Interviewer: The starting design is a nanobody against the sulfur reduction protein DsrE from a Betaproteobacteria bacterium.

Target: MAAAQKVIVVLCMAGPRNPAAAATALVYAQTARALDAVVEVHLTGESVRLAFQGEAASLYSDSKREHSIQSFFERCHEMGIKLYVCGMAMQEHHHGEALIPEVQGVAGTTSVLGQMLHEGARVLTF

Nanobody: DVQLVESGGGLVQPGGSLRLSCAASESIFDDPFMAWYRQGPGEQRELVAVIWSDGSTFYADSVKGRFTISRDNAKNMVYLLMSNLRPEDTAVYYCNRDSLEPWGQGTQVTVSS

Computed backbone of the complex, before any changes:
């Protein structure tokens, strides 16, 4: 058996202005994890704002407001999905807000692309 | 591979100060950012501070106003100046230029009342 496949889910345009798309991306991450992939979620572009304390909790995937975007992050964390923020996007969008506790760290595009090019990671972008 | 070595930790009383150092084996000043993390007993590693190449910074709420991240281009060093230390700051501190890269050994900071 080969080593577990790595899947990286990048949220760029699936941010606070499009919470349905953010929820979809996180469902893909959860589904990949349920299929035994090693999964990371990376927030870049405006999507990095979802990692600011309170933002994801105020956003919902549907009109019935049954599941906040924060609840999708919490589920990802429970499943062992690692959450990272892009350093450049953080620089552009952060004004001193606290980050949600699910964030594991700050990462750059070099490490994402390095995983794709040299370690066989599959990358999905939203 | 760049190796990053943390140092400067130690035992300090509450209200005290320490300066942590992160020595890089190669130039790090073309890197877009450098960061400090910490991991307390039984806790997950958490982000403490970030410094970007243009000198801008980010600090976790728990350390704002007490910690200062800085860099020295000539020495390939990143620093974390910690002041007004509290017992809750007790942790192993790590520096990193990308959290997906291997972590160093860290440096232990113990704040004992």
């Amino acid at each position: 058996m080969a080593a577990a496949q790595k899947v990286i889910v990048v949220l760029c345009m699936a941010g606070p202005r499009n919470p349905a798309a953010a929820a979809t991306a996180l469902v893909y991450a959860q589904t990949a994890r349920a299929l035994d992939a090693v999964v990371e979620v990376h927030l870049t572009g405006e999507s990095v704002r979802l990692a600011f304390q309170g933002e994801a909790a105020s956003l919902y995937s549907d009109s019935k407001r049954e599941h906040s975007i924060q609840s999708f992050f919490e589920r990802c964390h429970e499943m062992g999905i690692k959450l990272y923020v892009c350093g450049m996007a953080m620089q552009e969008h952060h004004h001193g807000e606290a980050l949600i506790p699910e964030v594991q760290g700050v990462a750059g595009t070099t490490s994402v692309l390095g995983q794709m090019l040299h370690e066989g990671a599959r990358v999905l972008t939203f | 591979d760049v190796q990053l070595v943390e140092s400067g930790g130690g035992l300090v009383q509450p209200g005290g100060s320490l300066r942590l150092s992160c020595a890089a084996s190669e130039s790090i000043f073309d890197d877009p950012f450098m960061a400090w993390y910490r991991q307390g007993p039984g806790e997950q590693r958490e982000l403490v501070a970030v410094i970007w190449s243009d000198g801008s910074t980010f600090y976790a709420d728990s350390v704002k106003g007490r910690f200062t991240i800085s860099r020295d281009n000539a020495k390939n060093m990143v620093y974390l100046l910690m002041s007004n230390l509290r017992p809750e700051d007790t942790a192993v501190y790590y520096c990193n230029r990308d959290s997906l890269e291997p972590w160093g050994q860290g440096t232990q900071v113990t704040v004992s009342s």

How does it sit?

Designer: Every structure and outcome here is computed, and none is measured. Numbering runs sequentially along each chain, without an antibody scheme.

The binder's CDR2 loop meets a target helix and the loop after it. Trp52 lies against target Met90 and Gln91, Asp54 and Ser56 hydrogen-bond to that glutamine, and Phe58 covers target Met90, His94 and Leu99. Phe33 in CDR1, the framework's Tyr37, Gln44 and Leu47, and CDR3 residues 98 to 100 gather along the target stretch from Gln104 to Ser111.

Interviewer: With that binder as the parent, is p.Phe58Asn with p.Asp98Leu an upgrade?

Designer: No, a large predicted downgrade, with no reliable pose. The binder gives up both an aromatic ring on a largely hydrophobic patch and a carboxylate that bonds to target Gly108 and Ser111. Either loss could be responsible.

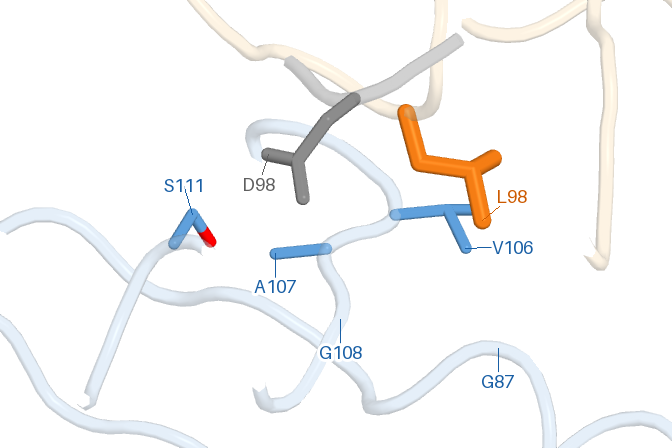
The p.Asp98Leu variant is laid onto the parent's pose, with the old side chain gray, the new one orange, and target residues including Gly108 and Ser111 blue. These views use one predicted model apiece and draw its polar contacts as dashes; the text follows the consensus of the predictions, so the two can differ.

Interviewer: How do p.Phe58Ala and p.Leu100Gly affect the bound state?

Designer: It is predicted to be strongly destabilised, again without a dependable pose. Alanine is probably too short to cover the ring's patch, and glycine has no side chain to replace leucine against target Tyr84, Ala107 and Ser111.

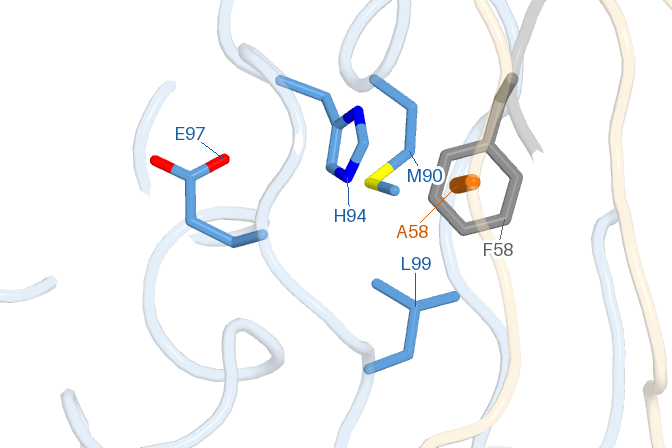
The p.Phe58Ala mutation is shown beside target Met90, His94 and Leu99.

Interviewer: Up, down or flat: where does predicted binding go with p.Asp54Asn and p.Ser56Lys?

Designer: Up, and this becomes the parent. Binder Asn54 keeps the hydrogen bond to target Gln91. The longer Lys56 lies along that glutamine and bonds to the backbone of target Gln91 and His94. An amine plausibly suits the carbonyls exposed at a helix end.

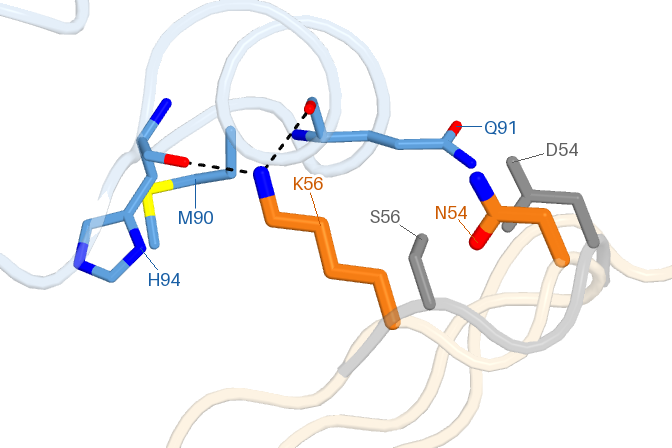
The p.Ser56Lys and p.Asp54Asn mutations appear with target Met90, Gln91 and His94.

Interviewer: What do p.Phe33Asn and p.Phe58Ile do to modelled affinity?

Designer: They reduce it sharply in the prediction. Binder Phe33 rests on target Gly87, Val106 and Ala107, whereas asparagine only grazes the first two. Ile58 keeps target His94 and Leu99 but misses Met90, and some CDR2 contacts with target Gln91 also go. Both patches suffer at once, so neither mutation can be singled out.

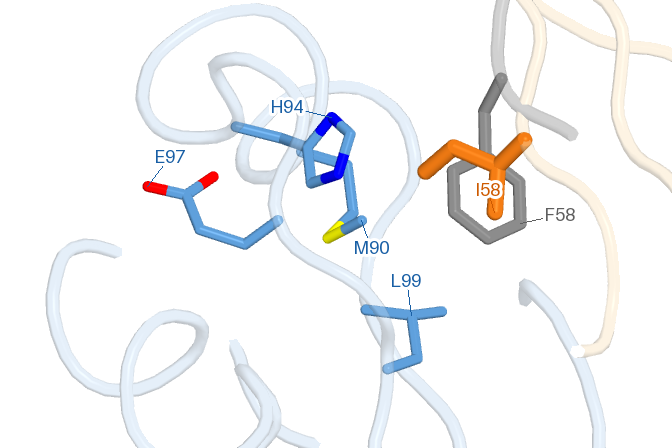
The p.Phe58Ile mutation is drawn with target Met90, His94 and Leu99.

Interviewer: What's the likely effect of p.Ser53Lys with p.Asp98Glu?

Designer: A predicted gain in binding, and both are carried forward. Binder position 53, in CDR2, has no steady target contact before or after. Glu98 keeps the bonds to the backbone of target Gly108 and Ser111 and adds Thr110, through both backbone and side chain. Extra reach may help the carboxylate meet the amides at this helix's start, though the step doesn't isolate it.

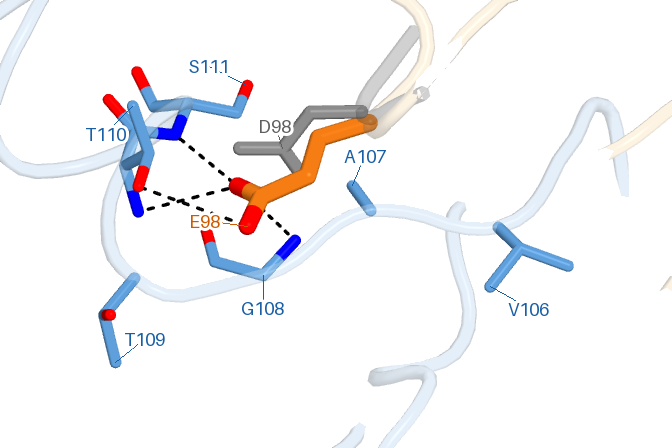
The p.Asp98Glu mutation is shown with target Gly108, Thr110 and Ser111.

Interviewer: Is p.Asn54Gly with p.Leu100Gly an upgrade?

Designer: No, a computed downgrade. The binder loses Asn54's hydrogen bond to target Gln91 and Leu100's packing, which in this parent involves target Thr110 and Ser111. Neither glycine keeps a lasting contact.

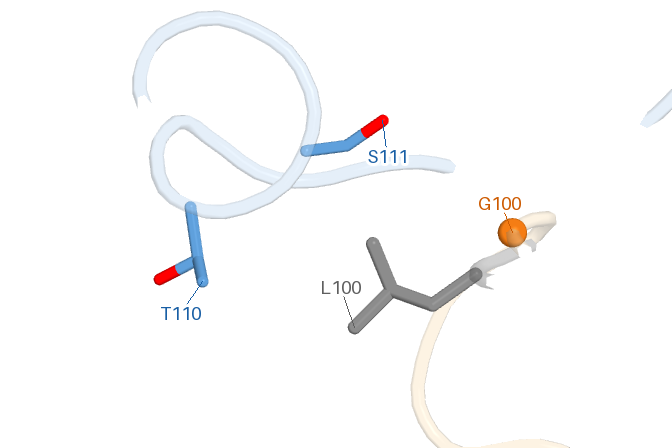
The p.Leu100Gly mutation appears beside target Thr110 and Ser111.

Interviewer: How would you characterise the impact of p.Asn54Asp on the bound state?

Designer: Its predicted stability is essentially unaltered, so the parent stays. Both side chains bond to target Gln91. This reversal suggests that binder Lys56 supplies the earlier CDR2 gain.

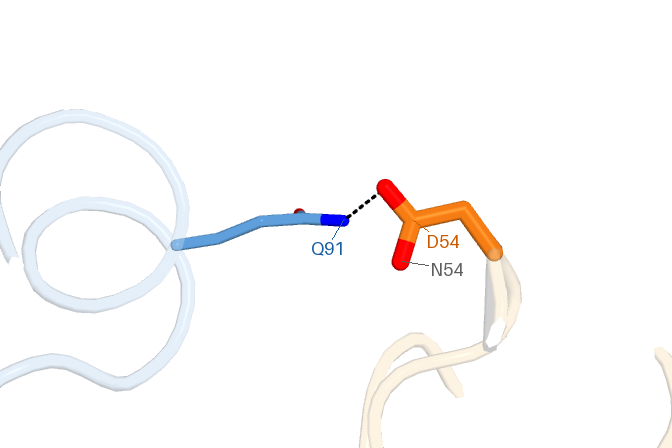
The p.Asn54Asp mutation is drawn with target Gln91.

Interviewer: Up, down or flat for p.Ser99Leu?

Designer: Flat in the prediction, and it isn't kept. Leucine retains contact with target Tyr84 and adds Ala107, but loses serine's hydrogen bonds to the backbone of target Val106. The new packing may offset the lost bonds.

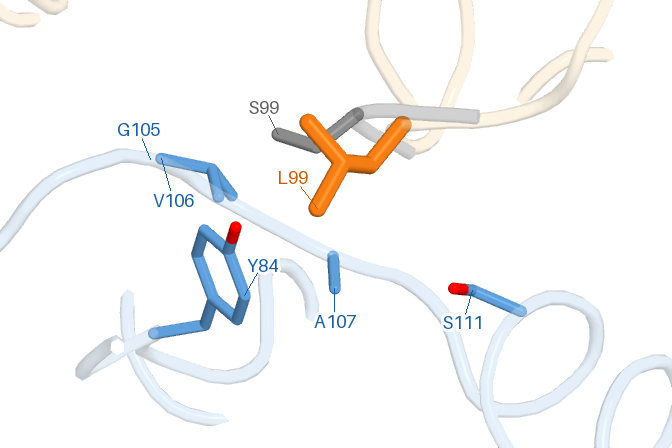
The p.Ser99Leu mutation is shown among target Tyr84, Val106 and Ala107.

Interviewer: What do p.Arg97Lys and p.Leu100Asn do to expected affinity?

Designer: They leave predicted affinity about the same, and the parent stands. Binder position 97, in CDR3, only brushes target Val106 either way. Asn100 gives up target Thr110 but hydrogen-bonds to Ser111, so a polar residue seems tolerable there.

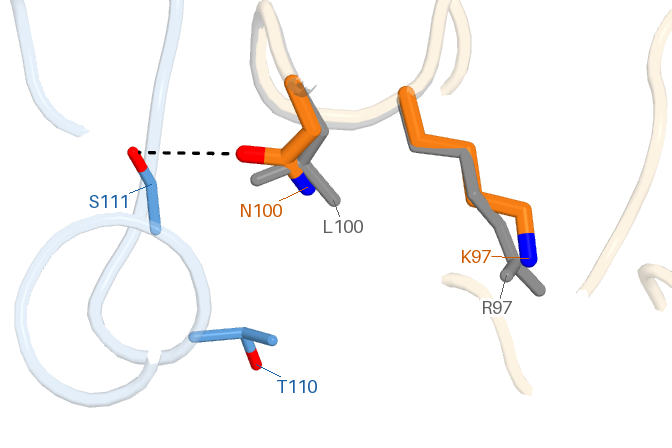
The p.Leu100Asn and p.Arg97Lys mutations appear with target Thr110 and Ser111.

Interviewer: What's the likely effect of p.Phe58Tyr with p.Arg97Ile?

Designer: No real change is predicted, and neither is retained. Binder Tyr58 covers target Met90, His94 and Leu99 just as phenylalanine does, consistent with the ring being what matters. Ile97 loses only a marginal contact.

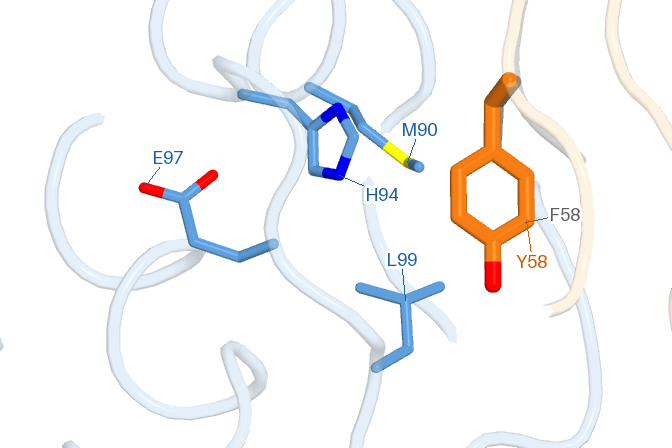
The p.Phe58Tyr mutation is drawn beside target Met90, His94 and Leu99.

Interviewer: Is p.Arg97Gly an upgrade?

Designer: Yes, a predicted upgrade, giving a new parent. Its own contacts don't explain this, since it still hardly reaches target Val106. Nearby, binder Glu98 now bonds backbone to backbone with target Gly108 while shedding some other contacts, and Leu100 settles against target Tyr84 and Ala107. As lysine and isoleucine bring no gain in their pairings, I infer that glycine's flexibility lets CDR3 reseat.

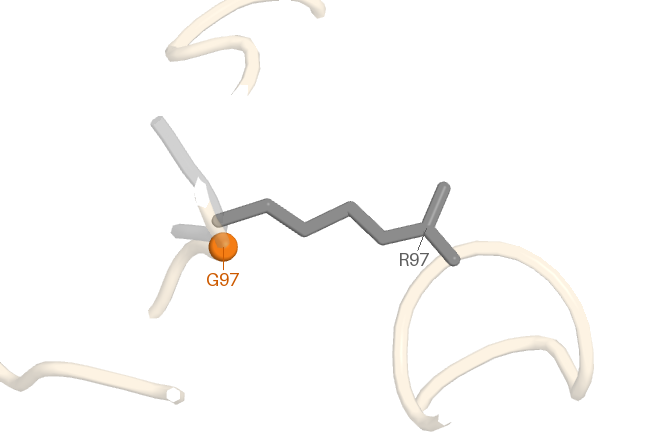
The p.Arg97Gly mutation is shown with no target residue near enough to draw.

Interviewer: What happens to the bound state with p.Trp52Asn?

Designer: It is greatly destabilised in the prediction. Tryptophan spans target Gly87, Met90 and Gln91 and bonds to that glycine's backbone, while asparagine scarcely reaches the glutamine. Binder Asn54 and Lys56 also lose contacts with target Gln91, so the broad indole probably helps position its neighbours.

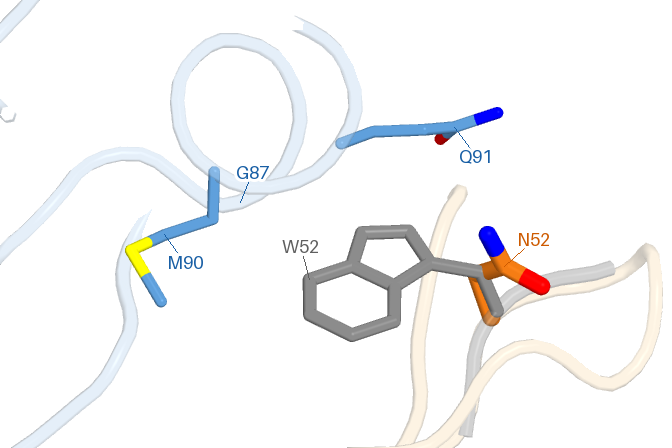
The p.Trp52Asn mutation appears with target Gly87, Met90 and Gln91.

Interviewer: Up, down or flat for p.Trp52Thr with p.Phe58Ile?

Designer: Predicted binding goes far down, and no trustworthy pose emerges. Both binder rings flanking target Met90 are gone, and short, branched side chains presumably cannot cover the same surface.

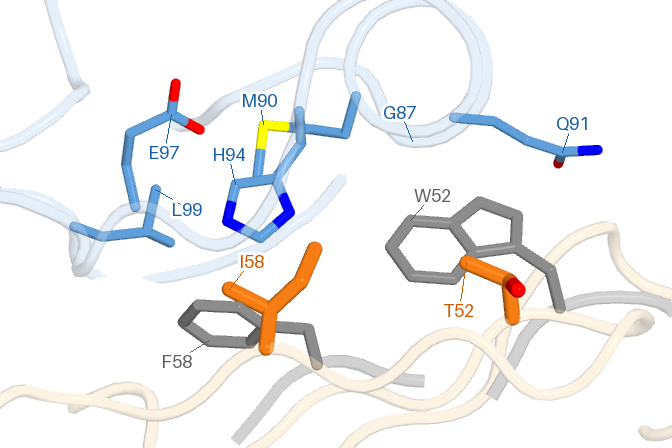
The p.Phe58Ile and p.Trp52Thr mutations are drawn with target Gly87, Met90, Gln91, His94 and Leu99.

Interviewer: What do p.Phe33Leu and p.Leu100Phe do to modelled affinity?

Designer: They are predicted to reduce it heavily. Binder Leu33 keeps target Gly87 and Val106 but loses Ala107. Phe100 touches target Tyr84 and Ala107 as leucine does, while Glu98 leaves target Thr110 and bonds to Gly87's backbone. The smaller residue at 33 or the bulkier one at 100 could be upsetting the fit.

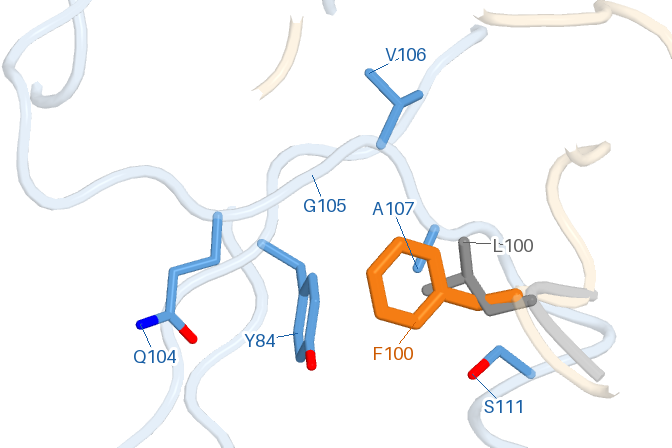
The p.Leu100Phe mutation is shown near target Tyr84 and Ala107.

Interviewer: What's the likely effect of p.Asn54Gly with p.Leu100Thr?

Designer: A predicted loss in binding. Binder Thr100 keeps target Tyr84 and trades Ala107 for a hydrogen bond to Ser111, while Gly54 loses target Gln91. Both steps containing Gly54 fare worse, which hints that this bond matters, but both also change position 100.

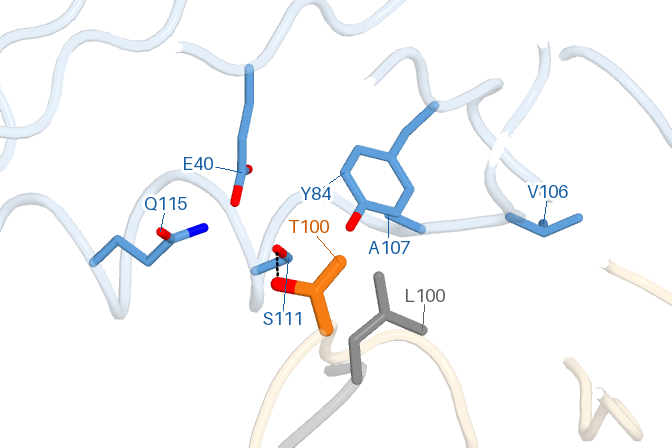
The p.Leu100Thr mutation appears with target Tyr84, Ala107 and Ser111.

Interviewer: Is p.Lys56Leu with p.Ser99Asn an upgrade?

Designer: No, a predicted downgrade. Binder Leu56 still rests against target Gln91, but its side chain cannot bond to the backbone there or at His94. Asn99 keeps the bond serine now makes to target Thr110 and adds one to Ser111's backbone. That makes the missing amine the likelier cause, though it isn't isolated.

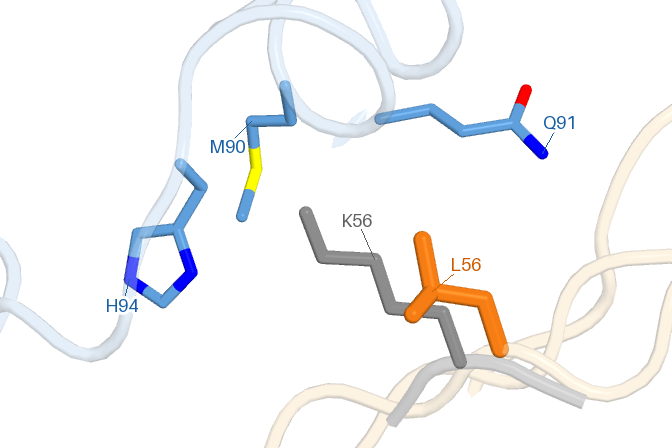
The p.Lys56Leu mutation is drawn with target Met90, Gln91 and His94.

Interviewer: Which design comes out best?

Designer: The one carrying p.Ser53Lys, p.Asp54Asn, p.Ser56Lys, p.Arg97Gly and p.Asp98Glu. It is predicted to bind far better than the start, with a confidently modelled interface.

Its sequence: DVQLVESGGGLVQPGGSLRLSCAASESIFDDPFMAWYRQGPGEQRELVAVIWKNGKTFYADSVKGRFTISRDNAKNMVYLLMSNLRPEDTAVYYCNGESLEPWGQGTQVTVSS

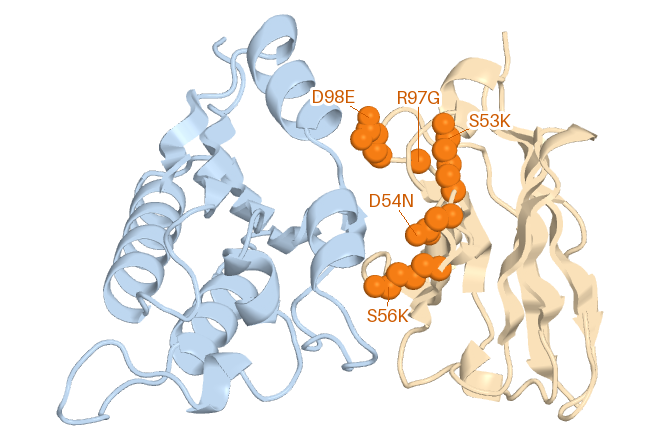
The whole final complex shows the target in pale blue and the binder in pale orange, with side chains that differ from the start as orange spheres.

Interviewer: What does this target want from a binder?

Designer: The predictions favor an aromatic core: Trp52 against target Gly87, Met90 and Gln91, phenylalanine or tyrosine at 58 over target Met90, His94 and Leu99, and Phe33 on target Gly87, Val106 and Ala107. Only Trp52's importance rests on a single mutation. The framework's Tyr37, Gln44 and Leu47 meet target residues 104 to 106 but are never varied.

Around that core, they favor long polar side chains that reach helix ends: Lys56 for the backbone of target Gln91 and His94, and probably Glu98 for target Thr110. They also favor asparagine or aspartate at binder position 54 and glycine at 97. Positions 99 and 100 allow some latitude, and Lys53 has no demonstrated role.

They argue against replacing the core rings with smaller side chains. With less certainty, because the mutations come paired, they also disfavor leucine at binder position 56 or 98 and glycine at 54 or 100.